An isoleucine near the end of a short helix is the landmark of this site, with an alanine just before it and an aspartate just after. It belongs to a putative UPF0189 family protein from Octadecabacter arcticus, and the binder is a nanobody (VHH) of 118 residues.

The target sequence, which may be one domain of the protein: MITAKLGDITKIPAQAIVNSANPSLLAGGGVCGAIHRAAGPQLELSCRAIDCIKPGKAVMTNAFELPAEYVIHAVGPRYMDGNRGEADVLAQTYRSICQLVEEHRITSISIPSIETGIYRFPLDLAAEIAIVTLRKFVPESLNATFICFDDATLAAYAERLK

The starting nanobody: QVQLVETGGGLVQAGGSLRLSCATSGFTLSEYSNGWYRQAPGKERELVASIRRSGSTVYADSVKGRFTISRDNAKNTISLEMNSLKPDDTAVYYCNIFDYDTLEYLNWGQGTQVTVSS

Modelled complex:
């Protein structure tokens, strides 16, 4: 089941929380920074030990002080002009999340709007890619919740879930 | 076949030292992130120390200045020199390698028990 709601992703319990990560996996701004602050210093230490991963990929860590068992660090593309395969890379990012969910038998996930903040991926396109990819690859038994920071984001995801 | 075997644990008094060794096979260690982790009863597994592909090291704050991680690429070993041991260092210690092709850690082994008595 795929749903969307307004909220603070760092406070809503789930088996896994998706982090909109950068390639270095280190704390950034926005939701990434909030996740690192809420998880405590062991999260960033674990990420430093992994080093870098490429856009379109995801890795899983312990969630530490977050209300979850795991964090899925998903690295989306930097949006430039839409003509450099950004949509395909974002779709691959969600596929990478789905692969980890299946491999680790995860039953619930909280997901932010990946790449629509600092990297300025167009919100409507990002929501479409996210929902189409999840509907294609996740089992119906998975509880996937998009946790939206603001009303504009919620509207974009809720409209496409209809 | 890829294998990780931890050795060197034991019982030691507080203030003592131990050297853990991780024998690996099937790897060129410099191409991977290599690390030591530990798990105390009832607690989550945590990173102790890691050597990244660049050769730079990462240490948990709780062990910094007391523990030293090293690797020997010719012998395929990852070592953890542990000095000034404290009762809080009591745990099962594991080595592991992060595989950048699969984006996963290898399967965890049995580990080696370190017990620090007061």
């Amino acid at each position: 089941m795929i749903t969307a709601k307004l909220g603070d992703i760092t406070k809503i319990p789930a088996q896994a929380i998706v982090n909109s990560a950068n390639p270095s996996l280190l704390a950034g701004g926005g939701v990434c920074g909030a996740i690192h602050r809420a998880a405590g210093p062991q999260l960033e230490l674990s990420c430093r030990a992994i080093d870098c991963i490429k856009p379109g990929k995801a890795v899983m860590t312990n969630a530490f002080e977050l209300p979850a068992e795991y964090v899925i660090h998903a690295v989306g593309p930097r949006y430039m002009d839409g003509n450099r395969g950004e949509a395909d890379v974002l779709a691959q990012t969600y596929r990478s999340i789905c692969q980890l969910v299946e491999e680790h038998r995860i039953t619930s996930i909280s997901i932010p709007s990946i790449e629509t903040g600092i990297y300025r991926f167009p919100l409507d396109l990002a929501a479409e890619i996210a929902i189409v990819t999840l509907r294609k690859f996740v089992p119906e038994s998975l509880n996937a919740t998009f946790i939206c920071f603001d009303d504009a984001t919620l509207a974009a995801y809720a409209e496409r879930l209809k | 076949q890829v294998q990780l075997v931890e050795t060197g644990g034991g019982l030691v008094q507080a203030g003592g030292s131990l050297r853990l060794s991780c024998a690996t096979s099937g790897f060129t260690l410099s191409e991977y992130s290599n690390g030591w982790y530990r798990q105390a009863p009832g607690k989550e597994r945590e990173l102790v120390a890691s050597i990244r592909r660049s050769g730079s090291t990462v240490y948990a704050d709780s062990v910094k200045g007391r523990f030293t991680i090293s690797r020997d690429n010719a012998k395929n070993t990852i070592s953890l020199e542990m000095n000034s041991l404290k009762p809080d260092d009591t745990a099962v210690y594991y080595c592991n390698i992060f595989d950048y092709d699969t984006l996963e850690y290898l399967n965890w082994g049995q580990g080696t028990q370190v017990t620090v008595s007061s």

All structures and binding outcomes here come from a prediction model, not from measurement. Residues are numbered sequentially along each chain, without an antibody numbering scheme.

The landmark is the target's I50. At the start, the binder's F98 and Y100 rest against it, while the binder's S33, L47 and S50 gather around the target's A49. Farther out, the binder's V58 meets the target's R48, and the binder's L103 lies on a strand bearing the target's K57 and V59. Each variant makes one substitution in the best design so far and is compared with that design.

What does L103→F do in the binder's CDR3?

The variant is expected to be a much weaker binder. Leucine lies against the target's K57 and V59, where it can cover the hydrocarbon stem of the lysine and the small branched valine. With phenylalanine, the model finds no dependable placement for the nanobody, so there are no new contacts to inspect. A rigid, flat ring may fit this strand less well than leucine does. L103 stays.

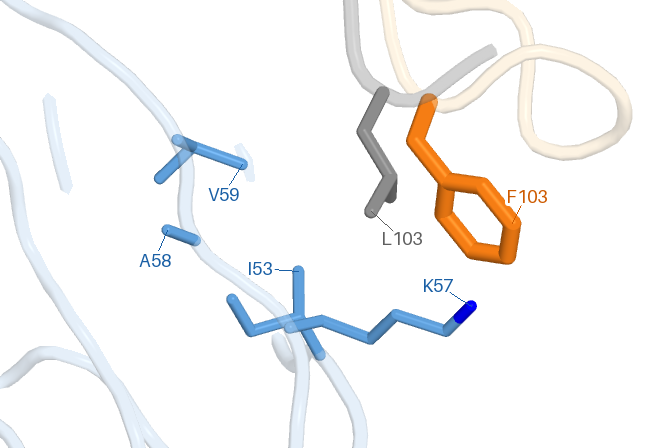
L103→F laid onto the earlier design's pose near the target's K57 and V59, with the old side chain in gray, the new one in orange and target residues in blue. Only one of the repeated predictions is pictured each time, with dashes for its possible hydrogen bonds; the text follows the consensus of the predictions, so the two can differ.

How does the design respond to F98→W, also in CDR3?

The modelled interaction gets far weaker. The binder's F98 spans the target's I50 and V59, joining the helix and the strand in one hydrophobic patch. Tryptophan is aromatic too, but the complex containing it is too uncertain to read. Its second ring may need more room than the patch offers.

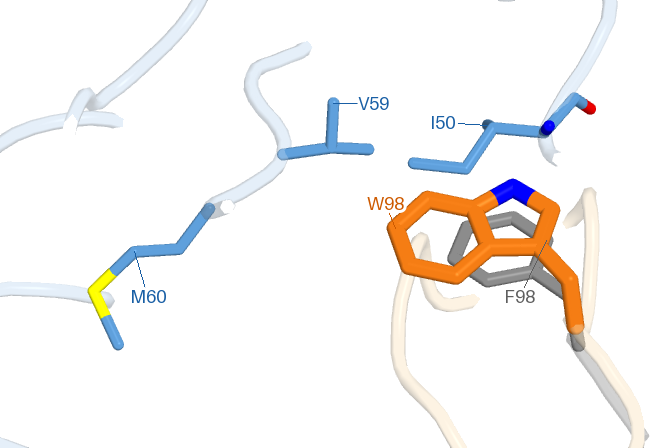
F98→W laid onto the earlier design's pose, with the target's I50, V59 and M60.

And what about F98→V at the same position?

This substitution is expected to reduce affinity sharply, and again no reliable complex emerges. Valine is hydrophobic but probably too short to reach both I50 and V59 on the target. With a larger and a smaller residue both faring badly, shape seems to matter here as well as greasiness. The starting design remains the best so far.

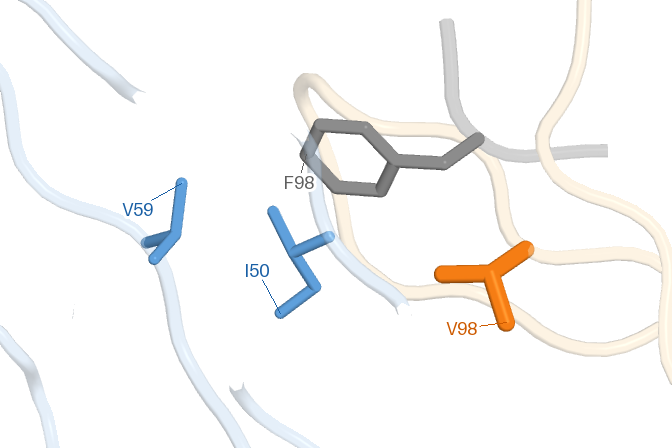
F98→V beside the target's I50 and V59.

What happens with Y100→T in the binder's CDR3?

A much weaker binder is expected. The tyrosine leans on the target's I50 and hydrogen-bonds to that residue's backbone. Threonine also has a hydroxyl, but on a short, branched side chain that may not reach the same place. The model cannot settle on a binding arrangement, and the substitution is dropped.

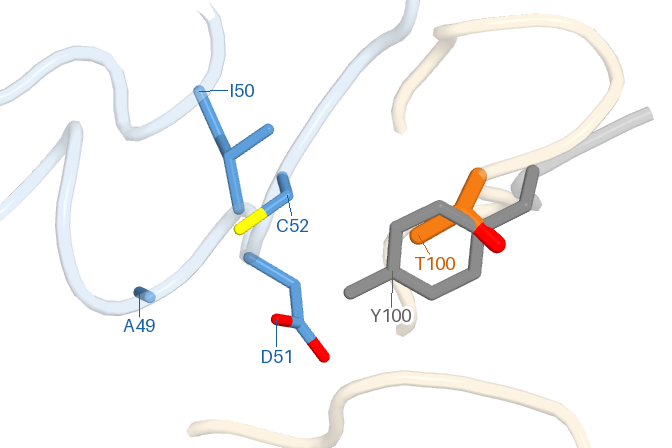
Y100→T with the target's A49, I50, D51 and C52.

How does Y100→H compare?

It is expected to enhance affinity greatly. Histidine keeps the hydrogen bond to the backbone of the target's I50, though it gives up tyrosine's close packing on that residue. The gains appear elsewhere in the binder: S33 now bonds to the target's I50 backbone, S50 bonds to the target's A49 backbone, and R52 forms a salt bridge with the target's D51.

A plausible reading is that the smaller ring still supplies a hydrogen-bonding group while letting neighbouring residues settle closer to the end of the helix, where backbone carbonyls are typically free to accept bonds. This variant becomes the best design so far, and H100 is carried forward.

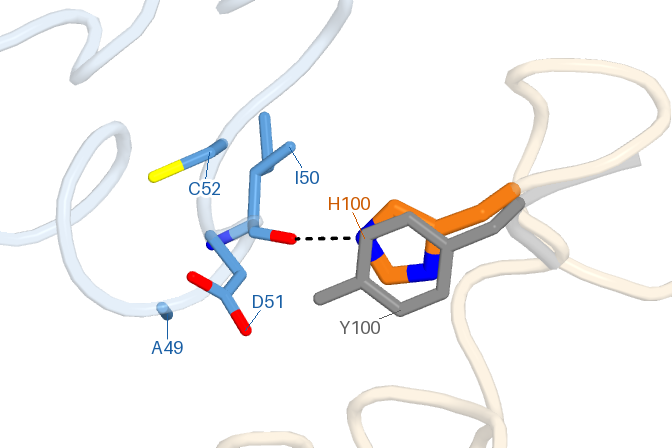
Y100→H with the target's A49, I50, D51 and C52.

What is the effect of R52→K in the binder's CDR2?

The modelled interaction becomes much weaker. The arginine lies along the target's D51 and pairs with its negative charge, whereas the lysine variant has no trustworthy pose. Since lysine is also positive, charge alone appears insufficient. Arginine's longer reach and flat, multi-donor tip probably suit this carboxylate better.

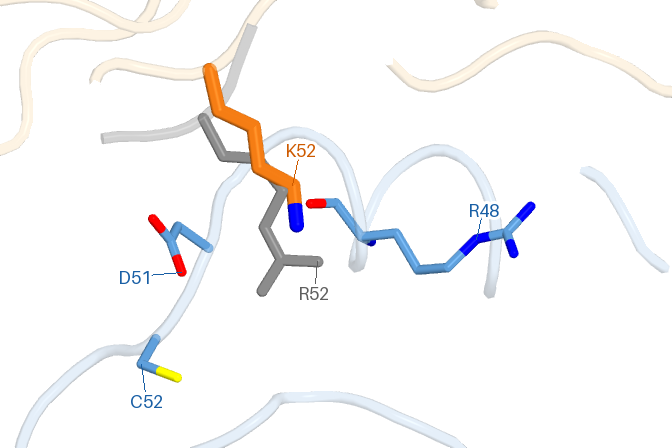
R52→K near the target's R48, D51 and C52.

Where does R52→Y lead?

It leads to a large expected drop in affinity. Tyrosine offers a flat surface and a hydrogen bond donor, but it cannot form a salt bridge with the target's D51, and the model fails to place this variant with confidence. Taken with the lysine result, this suggests that the position needs both arginine's charge and its geometry. R52 is retained.

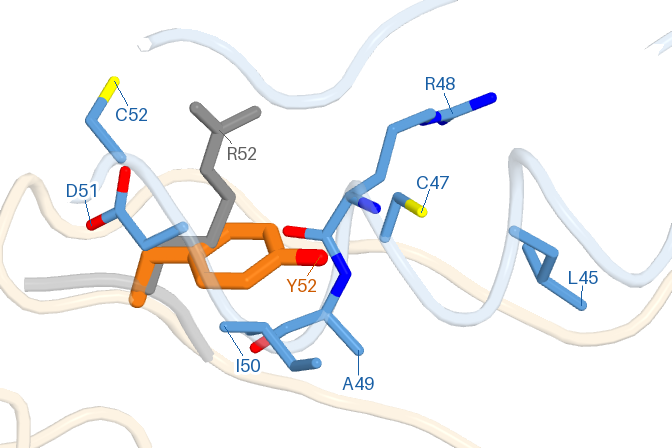
R52→Y laid onto the earlier design's pose, with target residues including R48, I50 and D51.

What comes of Y105→N in the binder's CDR3?

The variant is expected to bind far more weakly, and its position on the target is unresolved. The tyrosine only grazes the target's I50, so its direct contact does not explain a loss this large. The ring might help hold CDR3 in shape, a job that a small polar asparagine could do poorly. Y105 stays.

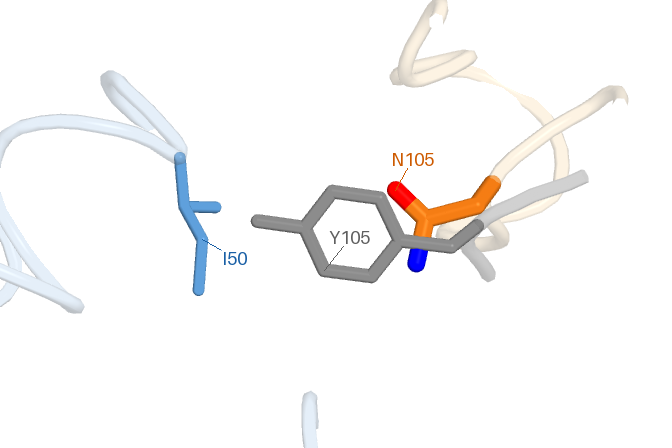
Y105→N beside the target's I50.

How does F98→I fare, now that the binder carries H100?

The modelled interaction again gets much weaker. Phenylalanine still touches the target's I50 and V59 in the best design so far, while isoleucine yields no credible complex. Tryptophan, valine and isoleucine all fare badly at this position, which suggests that the patch suits the length and flatness of a single phenyl ring.

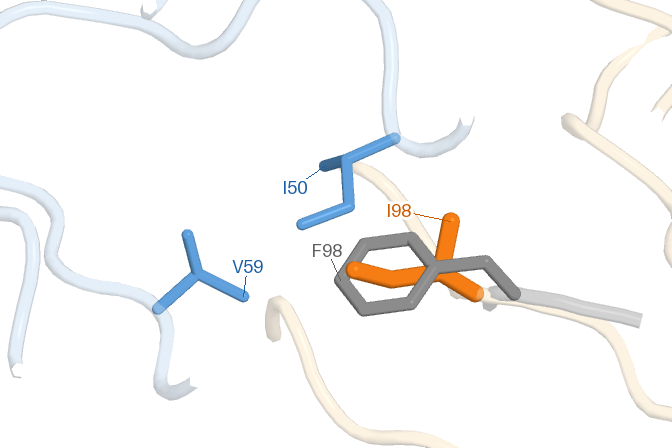
F98→I beside the target's I50 and V59.

What does R53→I do in the binder's CDR2?

It is expected to reduce affinity by a wide margin. The binder's R53 lies against the target's D51, forms a salt bridge with it and also bonds to it through the binder's own backbone. It reaches the backbone of the target's C52 with another hydrogen bond. Isoleucine's side chain can make no polar contacts, a likely reason why the model no longer finds a convincing fit.

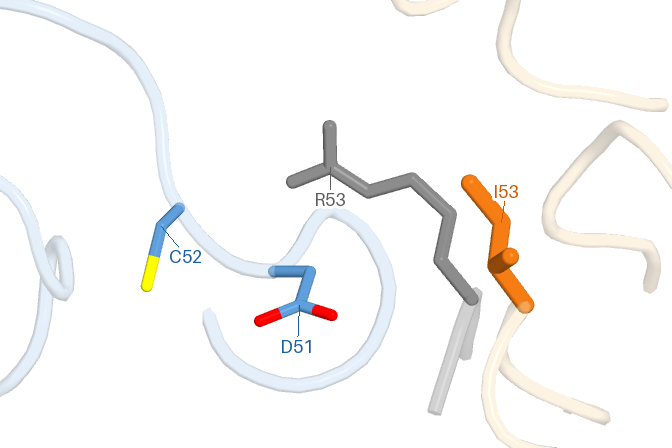
R53→I with the target's D51 and C52.

What follows from V58→F, farther along the binder's CDR2?

This variant is expected to be a far weaker binder. Valine sits against the target's L45 and R48 on the face of the helix, a setting that suits a compact hydrophobic group. The phenylalanine version gives no pose firm enough to interpret. Its ring may hold the nanobody away from the helix, and V58 is kept.

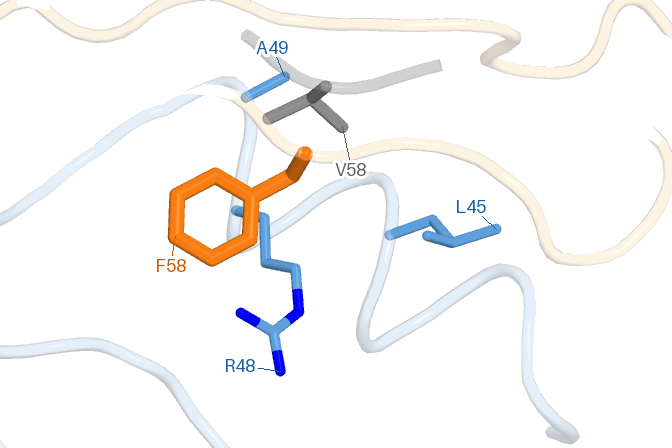
V58→F facing the target's L45, R48 and A49.

What is the outcome of R53→N in the binder?

The modelled interaction is much weaker, with no well-defined complex. Asparagine can form hydrogen bonds, unlike isoleucine, but it is short and neutral. It would lose the salt bridge to the target's D51 and might not reach the target's C52 backbone. Both replacements point to a need for a long, positively charged side chain.

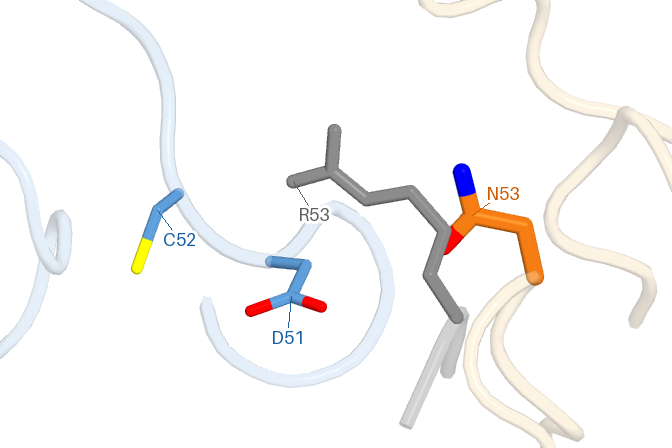
R53→N with the target's D51 and C52.

How does the binder take H100→I?

Affinity is expected to fall steeply. Isoleucine might seem a natural partner for the target's I50, but its side chain cannot replace histidine's hydrogen bond to that backbone, and the binding mode becomes uncertain. Across tyrosine, threonine, histidine and isoleucine, the position appears to prefer a ring that can hydrogen-bond, especially a small one. H100 remains.

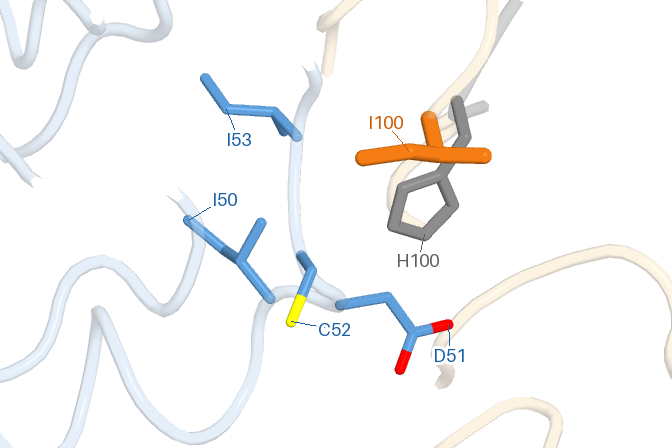
H100→I with the target's I50, D51, C52 and I53.

What changes with S50→A in the binder's CDR2?

The variant is expected to be a stronger binder. Serine both touches the target's A49 and hydrogen-bonds to its backbone, and alanine keeps only the nonpolar contact. Elsewhere, the binder's Y105 now presses against the target's I50.

Giving up a hydrogen bond need not be costly, because a buried hydroxyl must first shed its water. A methyl group may simply be the better match for the target's alanine. This is the new best design so far, carrying Y100→H + S50→A.

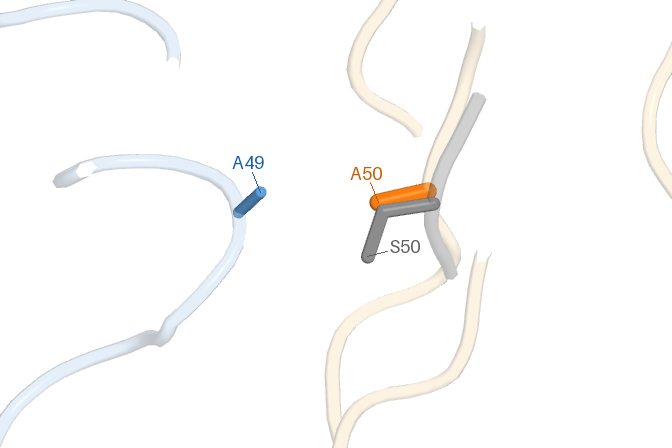
S50→A beside the target's A49.

What does V58→I bring to this binder?

The modelled interaction gets weaker. In this design valine touches the target's R48, and the longer isoleucine reaches the target's L45 as well. However, the backbone hydrogen bond from the binder's R53 to the target's D51 disappears. The added bulk may shift CDR2 enough to cost more than the new contact is worth, so valine stays.

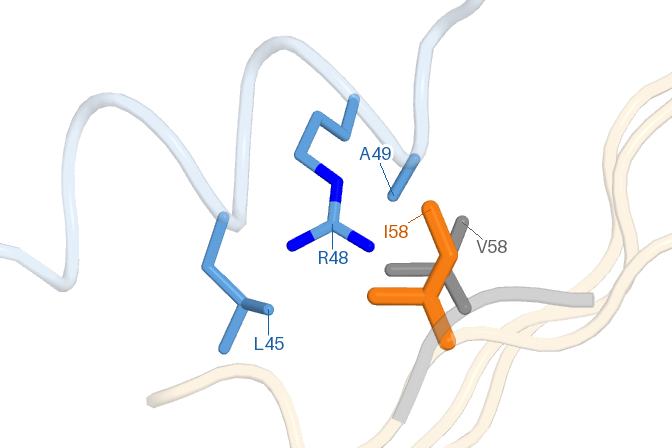
V58→I facing the target's L45, R48 and A49.

What is the result of Y32→N in the binder's CDR1?

This substitution is expected to enhance affinity. Neither tyrosine nor asparagine makes a lasting contact with the target, so the effect is probably indirect. The binder's neighbouring S33 now nestles against the target's I50, and the binder's H100 against the target's D51. Removing a bulky ring may let CDR1 and CDR3 sit closer to the site. N32 joins H100 and A50 in the best design so far.

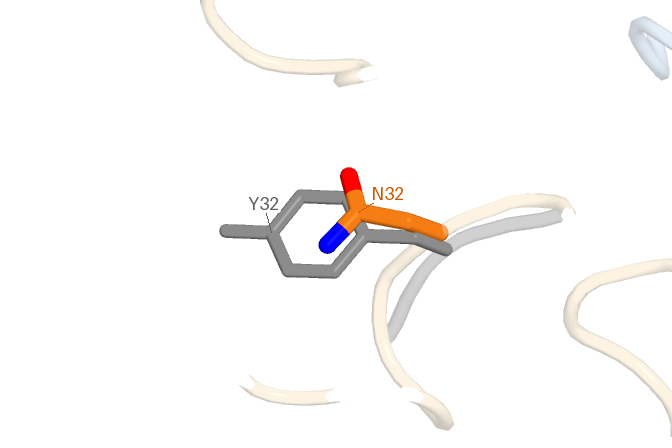
Y32→N, with no target residue close enough to be drawn.

How does Y59→R play out in the binder's CDR2?

The modelled interaction is essentially unchanged. Tyrosine merely brushes the target's L45, and arginine does the same. A position at the rim can plausibly accept very different chemistry because it buries so little. The substitution is not carried forward.

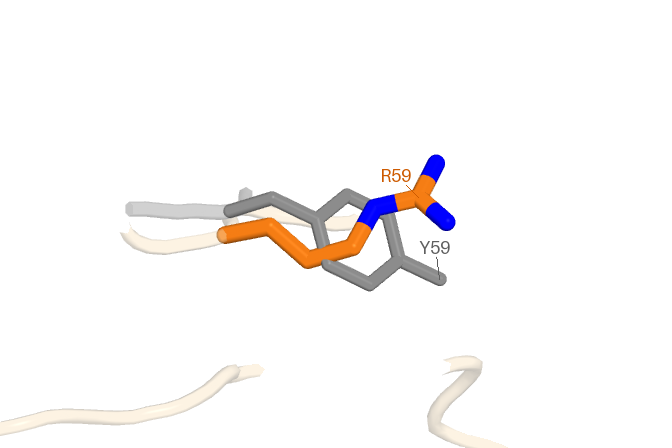
Y59→R, with no target residue near enough to be shown.

And what does V58→I do with N32 in place?

It is again expected to give a weaker binder. Here valine already touches the target's L45 and R48, so isoleucine adds no new partner. Meanwhile the binder's L47 loses its contact with the target's A49, and the binder's H100 loses its contact with the target's D51. The lost contacts differ from last time, but both isoleucine variants and the phenylalanine variant suggest little room for anything larger than valine.

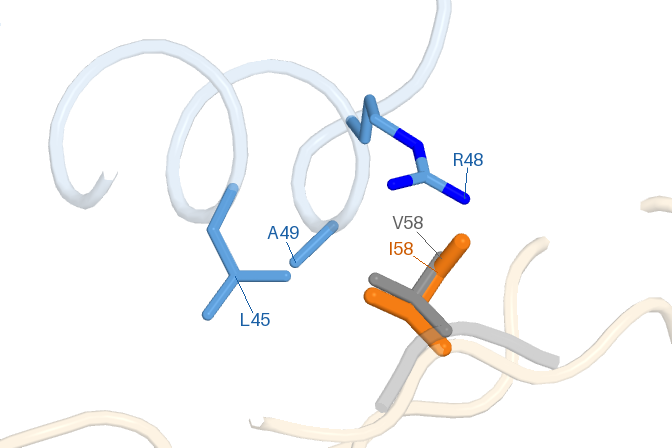
V58→I in the design carrying N32, with the target's L45, R48 and A49.

The best design overall is Y32→N + S50→A + Y100→H. It is expected to be a much stronger binder than the starting nanobody, and its interface is predicted with confidence.

Its sequence: QVQLVETGGGLVQAGGSLRLSCATSGFTLSENSNGWYRQAPGKERELVAAIRRSGSTVYADSVKGRFTISRDNAKNTISLEMNSLKPDDTAVYYCNIFDHDTLEYLNWGQGTQVTVSS

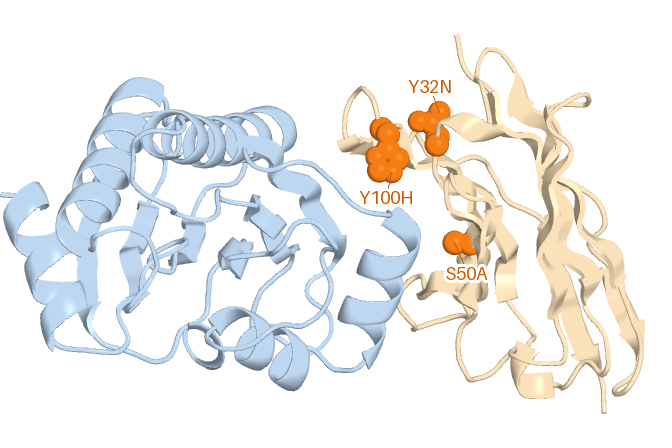
The whole final complex, with the target in pale blue, the binder in pale orange and the side chains that differ from the start as orange spheres.

So what does this target want from a binder?

The predictions favor a close fit around the target's A49, I50 and D51. On the binder, S33 and a compact, hydrogen-bonding H100 engage the backbone there, and a small nonpolar A50 meets A49. The target's D51 is best served by arginines at binder positions 52 and 53.

Around that centre, the predictions favor phenylalanine at binder position 98 across the target's I50 and V59, leucine at 103 on the target's strand, tyrosine at 105 beside I50 and valine at 58 against the helix. Asparagine is preferred to tyrosine at binder position 32, apparently indirectly, while 59 accepts tyrosine or arginine. The binder's L47 contacts the helix, and its E44 and E104 hydrogen-bond to the target's N62 and H104. None of these is varied, so the cost of the binder's E104 lying near the target's like-charged E103 is unknown.

The predictions argue against extra bulk at binder positions 58, 98 and 103, short branched side chains at 98 and 100, and a small polar residue at 105. They also disfavor giving up either arginine, even for lysine at 52.